An antibody bound at this site on a Lachnospiraceae putative tail fiber protein (its gp53-like C-terminal domain) faces a mixed surface. Acidic loops and hydroxyl-rich strands, which need polar partners once stripped of water, lie beside nonpolar proline and methionine side chains.

Target: MLIFVIFNYIKYKKNAELNHNLGFEYGVDDNRYYKKYNNGLLEMWGSVVIDKSSGYGTITFPMDYANKAFRVFATQCYNSSAVPVMICSAQQQSTSTCIIYGRTHDGKTPSVNTTVWWNSIGYWKV

Starting Fv: VH: QVQLKQSGPGLVQPSQSLSITCTVSGFSLTQYGVHWVRQSPGKGLEWLGVIESSGETKYNTPFTSRLSINKDNSKSQVFFKMNSLQSNDTAIYYCARPYTFTRYAFAYWGQGTLVTVSA VL: DILLTQSPVILSVSPGERVSFSCRASQSVEIYLHWYQQRTNGSPRLLIKYATQSMDGIPSRFSGSGSGTDFTLSINSVESEDIADYYCQQDGNYQATFGAGTKLELK

Folding the sequences together gives this model.
């Protein structure tokens, strides 16, 4: 009885320490994804719509980066051959937001509101 | 769908305590903090404080001595308590949830609780 | 504390007119300025977050601009349903501060 209880406690504590050493928290809310590492690294991803009138969309991160040194990459979500291929660029706006611009090959804004997928990497603490 | 529903009293005697319960649905108290804001004729909209997803609380400086916010994550309830009410504490009290986990753009609001402190 | 000064106190306009609401911060809040609409007997409704970003379901006639200390909410063609109080709010210092509001009324 006592030896069994002590053995199971030791196993439980070791497993808790291993989970802590894996060192990240993962979650999703409103299609905004995050992976927050204990070492300070932060990855976030999701989708944003490029407005056909302005030619951009704004990412609002589910949490802040520590500074504007984060990087964002975005690509058009393919939906059909009727929607022209678009090139994206990213501009860090704040620790909470990033602007994604979209242009077709001829420099125009998209003909319809167009979804792009984005991913980001940076630090939540330094 | 995100909802915040408030309870609590409408009439409070001077120097008594105010208690309001905010029951939330459509999100987890382990992901989002819940904020408290009041609206009075004299001071307009005032941020009172927050209980963060972690359980950490932050109170606006004028209220630190008499404000207490607690929660029960499993019941999806946030408990607002303010002590030593006076007539200038007459206001509509709101609970609110921000749009993100870290910044305070209040995307969702409770219906408000009118609190009148009698003379 | 960061003070927000809204002007004017009251805006009286005719339907279809363009209207602008001003909010000035006592120090920079970067983009962390949000706009709310409050109709009589209603809770505040978030219209614009982060100075310029419209919330889902907000009519396209509403827009926000500015950064730092000087912010503007605009309605490009006022409708009768827009009659309300409008508030700005900042959180650039991880505390929320609200402006005193601007009342929009029809002539």

All structures and effects on binding were computed by structure prediction, and none was measured. Numbering is sequential along each chain, and antibody residues are labelled heavy or light.

Initially, heavy CDR-H3 lay across target R32 and P62–D64, CDR-H1 met target D29, and the light chain covered target T58, T60 and S94–T97. Each variant was made from, and compared with, the best design to that point, the working design.

## Variant 1: heavy T100W

Heavy T100W ranked far lower than the starting design. The CDR-H3 threonine had rested against target P62, whereas tryptophan gave no reliable model of the complex. The indole was probably too large for this spot.

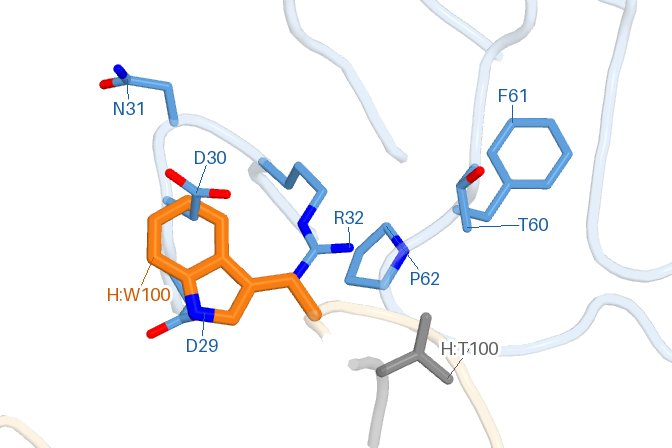
Heavy T100W superposed on the earlier pose near target R32, T60 and P62, with the old side chain gray, the new one orange and target residues blue. Each close-up shows one of several predicted models, with close polar atoms joined by dashes; only those that persist from model to model count as bonds in the text.

## Variant 2: heavy Q31I

Heavy Q31I ranked higher and entered the working design. In CDR-H1, glutamine had grazed target V28, D29 and Y34, and isoleucine only brushed Y34. These marginal contacts did not explain the gain.

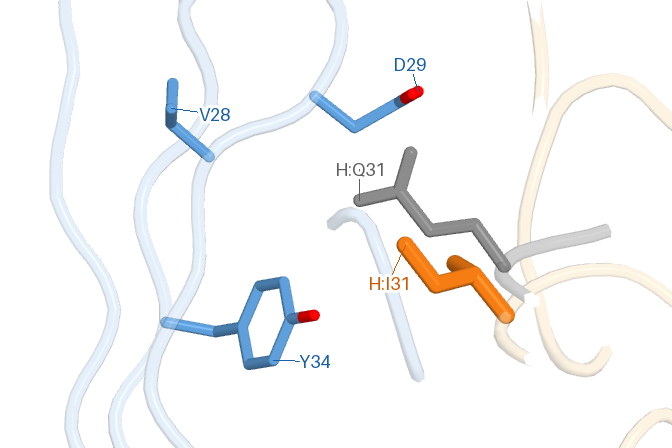
Heavy Q31I beside target V28, D29 and Y34.

## Variant 3: heavy T100I

Heavy T100I underperformed badly in silico. No dependable pose remained to replace threonine's contact with target P62. Isoleucine keeps the β-branch but adds bulk and lacks the hydroxyl, and either difference may have mattered.

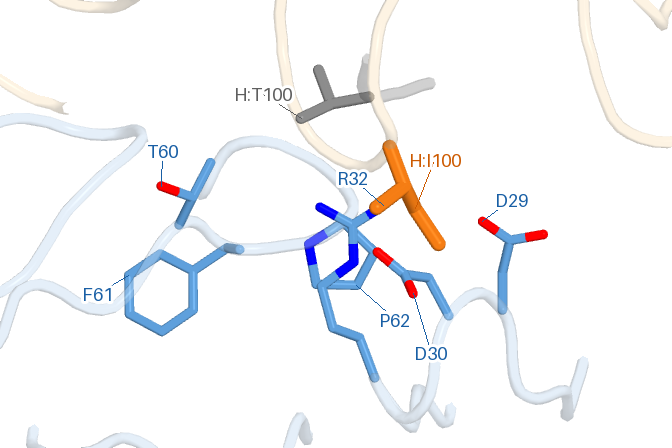
Heavy T100I overlaid on the earlier pose near target R32, T60 and P62.

## Variant 4: light Y32V

With light Y32V, the design ranked much lower. This CDR-L1 tyrosine had hydrogen-bonded to target T95 and S96 while lying against S96. Valine, which left the binding mode uncertain, presumably lacked the reach and polarity for that role.

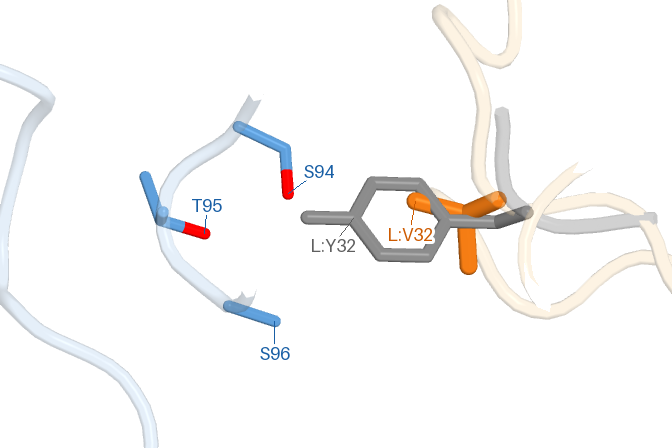
Light Y32V near target S94, T95 and S96.

## Variant 5: heavy Y99R + light Y32M

Heavy Y99R + light Y32M ranked far below the working design. Heavy Y99 had packed against target R32 and T60, with a backbone hydrogen bond to R32, and light Y32 had bonded to target T95 and S96. Losing both rings and placing a cation near target R32 yielded no credible complex, though the individual effects could not be separated.

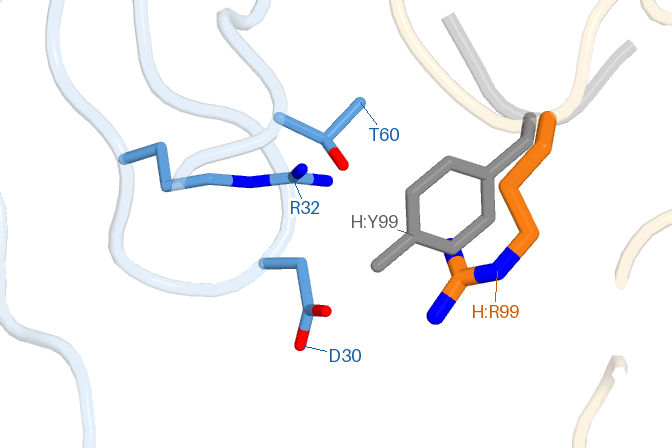
Heavy Y99R near target D30, R32 and T60.

## Variant 6: light Y32F + Y94K

Light Y32F + Y94K underperformed in silico. Phenylalanine lay against target S94 and S96 but could not make tyrosine's hydrogen bonds. In CDR-L3, lysine scarcely reached target D64, to which light Y94 had hydrogen-bonded. The favorable charge apparently did not compensate for the lost hydroxyls.

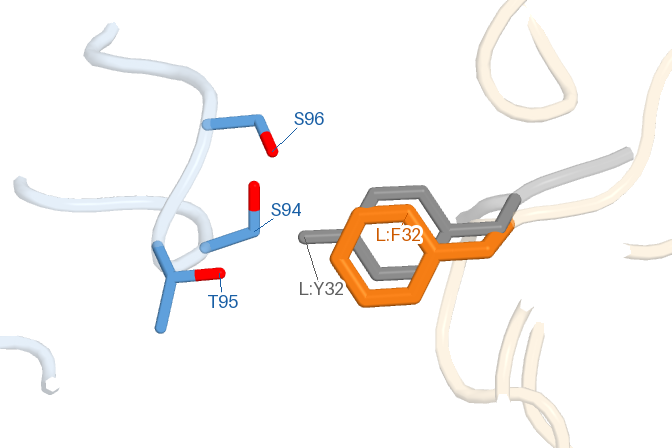
Light Y32F beside target S94, T95 and S96.

## Variant 7: light I31H

A steep drop in rank followed light I31H. The CDR-L1 isoleucine had contacted target S94, and with histidine the antibody could not be placed reliably. A flat, polar ring may fit poorly here, although that modest contact hardly explained so large a loss.

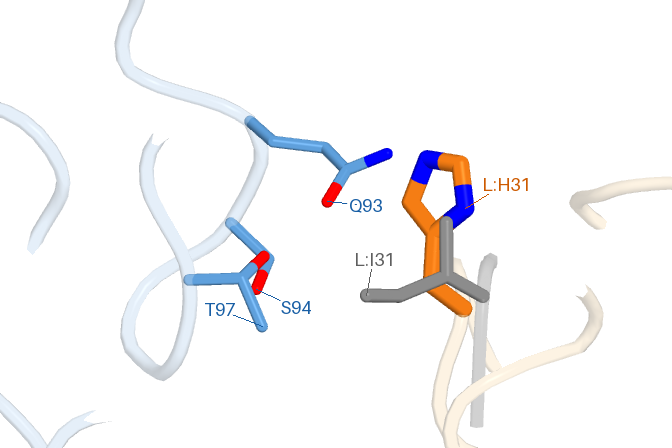
Light I31H near target Q93, S94 and T97.

## Variant 8: heavy Y99D

Heavy Y99D ranked far lower, and the predicted pose became unreliable. Aspartate could in principle pair with target R32, but it removed the ring that had covered R32 and T60 and put negative charge near target D30. Packing seemed to matter more than a potential ion pair.

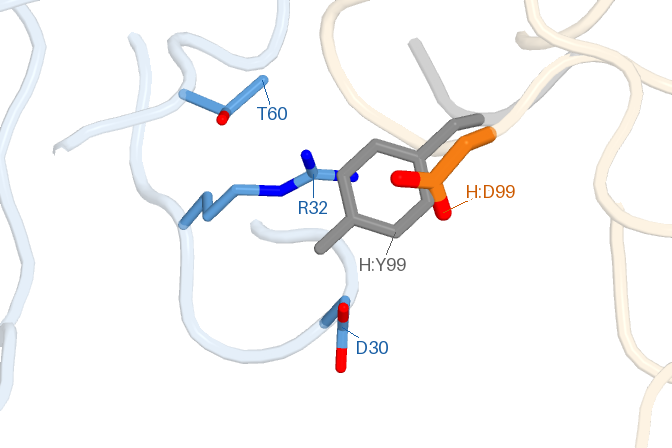
Heavy Y99D superposed on the earlier pose near target D30, R32 and T60.

## Variant 9: heavy P98G + F101M

Heavy P98G + F101M outperformed the working design in silico, and both mutations were kept. Neither residue at heavy 98 made steady target contact. Methionine retained phenylalanine's packing on target Y34 and M63 and its backbone hydrogen bond with P62, but no longer packed against D29 or P62. A heavy T102 hydrogen bond to target D64 and light Y50's contact with target T97 also disappeared. With contacts only lost, the gain may have reflected a more adaptable CDR-H3, and neither mutation could be credited alone.

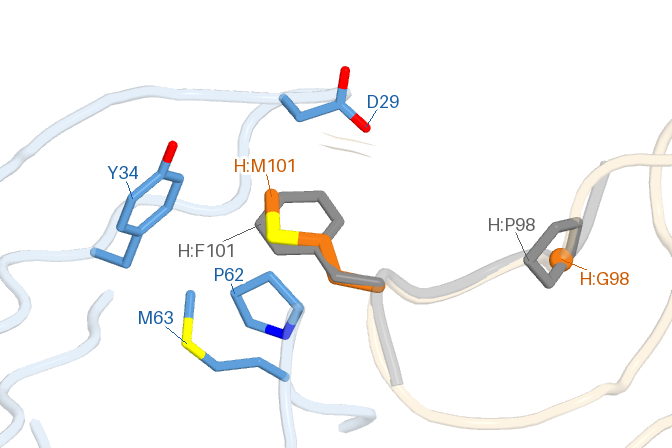
Heavy P98G + F101M with target D29, Y34, P62 and M63.

## Variant 10: light Y50K

Light Y50K fell far lower in the ranking. The CDR-L2 tyrosine had leaned on target T60, and lysine produced no trustworthy pose. A flexible cation was probably a poor substitute for a ring on this uncharged patch.

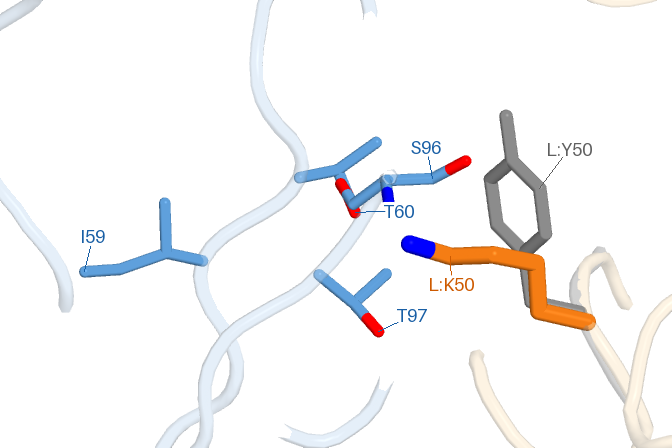
Light Y50K overlaid on the earlier pose near target T60, S96 and T97.

## Variant 11: heavy T100L

Heavy T100L strongly underperformed in silico. Like tryptophan and isoleucine, leucine left no convincing complex, suggesting that the space against target P62 did not accept larger nonpolar groups.

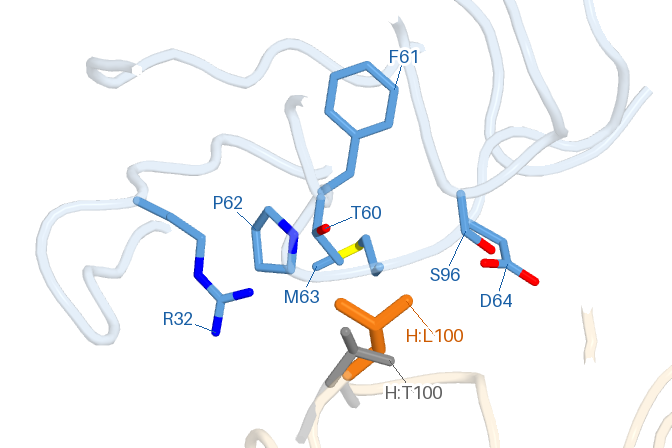
Heavy T100L near target T60, P62 and D64.

## Variant 12: heavy Y99F

Heavy Y99F ranked about level with the working design and was not adopted. Phenylalanine preserved the packing on target R32 and T60, the backbone hydrogen bond to R32 dropped out, and light I31 gained contact with target T97. In this background, the ring appeared to matter more than its hydroxyl.

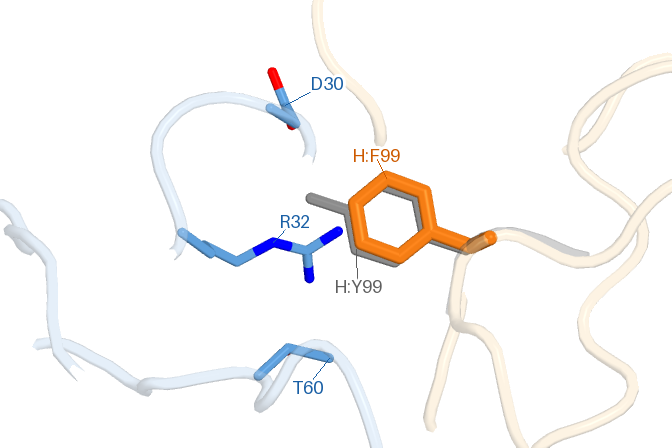
Heavy Y99F beside target D30, R32 and T60.

## Variant 13: heavy T100E + light Y50F

Heavy T100E + light Y50F ranked much lower. The original residues had contacted target P62 and T60, respectively, and the variant had no well-defined pose. A longer, charged residue at heavy 100 was a plausible cause, but loss of the light Y50 hydroxyl was not tested separately.

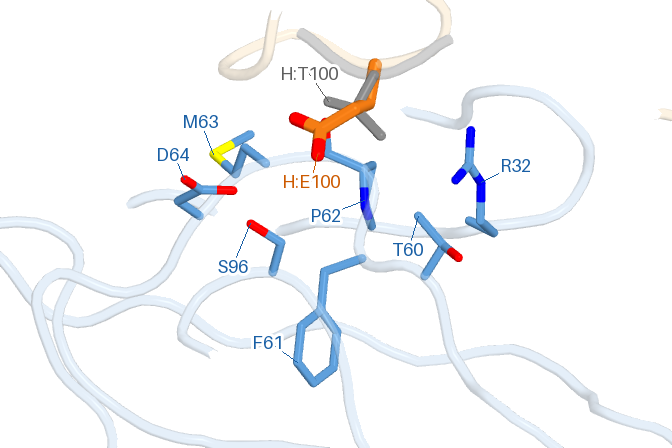
Heavy T100E near target R32, P62 and D64.

## Variant 14: heavy Y32W

Heavy Y32W outperformed its parent in silico and became the working design. The CDR-H1 tryptophan still packed against target D29 but gave up tyrosine's hydrogen bond to it. Heavy R97 now formed a salt bridge with D29, heavy Y99 hydrogen-bonded to target D30, and light K49 met target T60. Meanwhile, light I31 loosened from target S94 and light Y32 lost its bond to target T95. The larger ring may have shifted the antibody toward better pairing with the acidic residues.

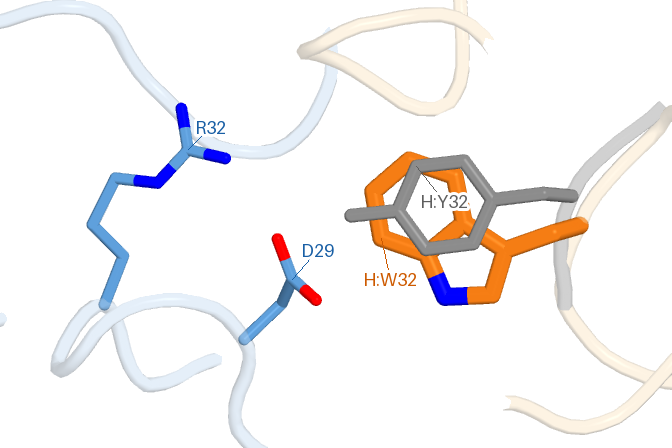
Heavy Y32W beside target D29 and R32.

## Variant 15: heavy R97K + light I31L

Heavy R97K + light I31L ranked lower. Lysine kept the CDR-H3 salt bridge with target D29, and leucine packed against target Q93 where isoleucine had only skimmed Q93, S94 and T97. Heavy T102 also regained a hydrogen bond to target D64. These contacts did not account for the decline, which could have come from either mutation.

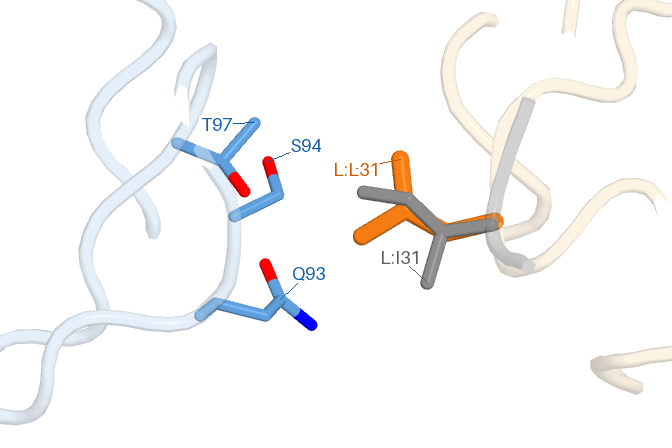
Light I31L beside target Q93, S94 and T97.

## Variant 16: light K49Y + D56K

Light K49Y + D56K ranked higher, and the pair was carried forward. At framework position 49, tyrosine added a hydrogen bond to lysine's packing on target T60. In CDR-L2, light D56 had sat close to the like-charged target D30, and lysine turned this into a salt bridge. Heavy Y99 gained packing on target D30, as did light Y50 on target S96. Heavy R103 lost its packing on target D64 and bond to S96, and light Y32 lost a bond to target S94. Both mutations plausibly helped, though neither was isolated.

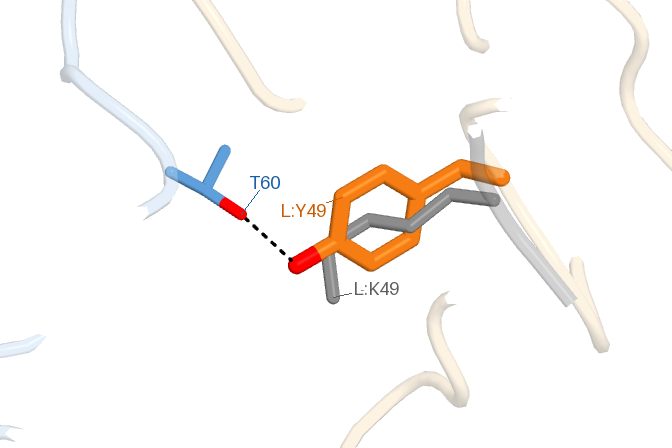
Light K49Y beside target T60.

## Variant 17: heavy T100V + light I31Y

Heavy T100V + light I31Y underperformed by a wide margin in silico. Threonine had contacted target P62, isoleucine had lightly touched target S94 and T97, and the variant could not be modelled with confidence. Valine matches threonine in size, which hinted at a role for the hydroxyl, but a ring at light 31 had already been disruptive on its own.

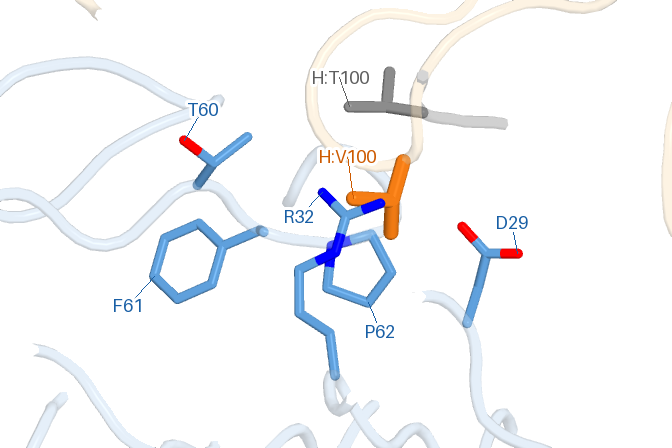
Heavy T100V superposed on the earlier pose near target R32, T60 and P62.

## Final design and site preferences

The best design combined heavy Q31I + Y32W + P98G + F101M with light K49Y + D56K. It ranked far higher than the start and had a confidently predicted interface.

Final Fv: VH: QVQLKQSGPGLVQPSQSLSITCTVSGFSLTIWGVHWVRQSPGKGLEWLGVIESSGETKYNTPFTSRLSINKDNSKSQVFFKMNSLQSNDTAIYYCARGYTMTRYAFAYWGQGTLVTVSA VL: DILLTQSPVILSVSPGERVSFSCRASQSVEIYLHWYQQRTNGSPRLLIYYATQSMKGIPSRFSGSGSGTDFTLSINSVESEDIADYYCQQDGNYQATFGAGTKLELK

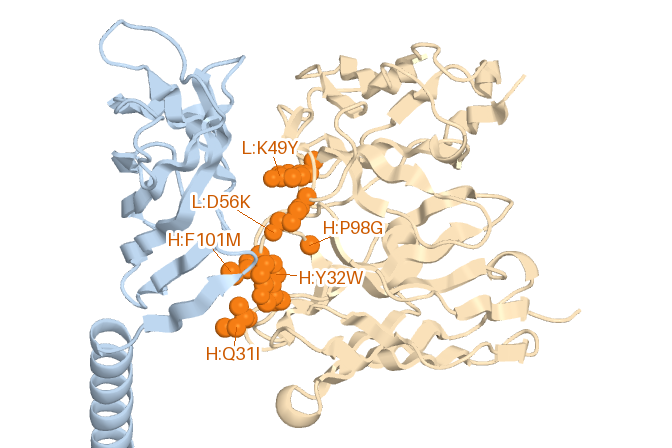
The final complex, with the target pale blue, the binder pale orange and side chains differing from the start as orange spheres.

The predictions favored cations opposite the target's aspartates: heavy R97 at D29, light K56 at D30 and heavy R103 at D64. They favored aromatic rings over the polar surface, with heavy W32 on target D29, heavy Y99 (or, when tested, phenylalanine) on target R32 and T60, light Y49 on target T60, and light Y32 and Y50 around target S96. Tyrosine supplied hydrogen bonds as well as packing at light 32 and 49.

At the center, the preferred arrangement was a small threonine at heavy 100 against target P62, followed by methionine on target Y34 and M63, with its backbone bonded to P62. At the edge, heavy I31 finished against target E25.

The predictions argued against replacing heavy T100, substituting non-aromatic residues at heavy 99 or light 32 and 50, and introducing rings at light 31. An acidic residue facing target D30 also appeared best avoided.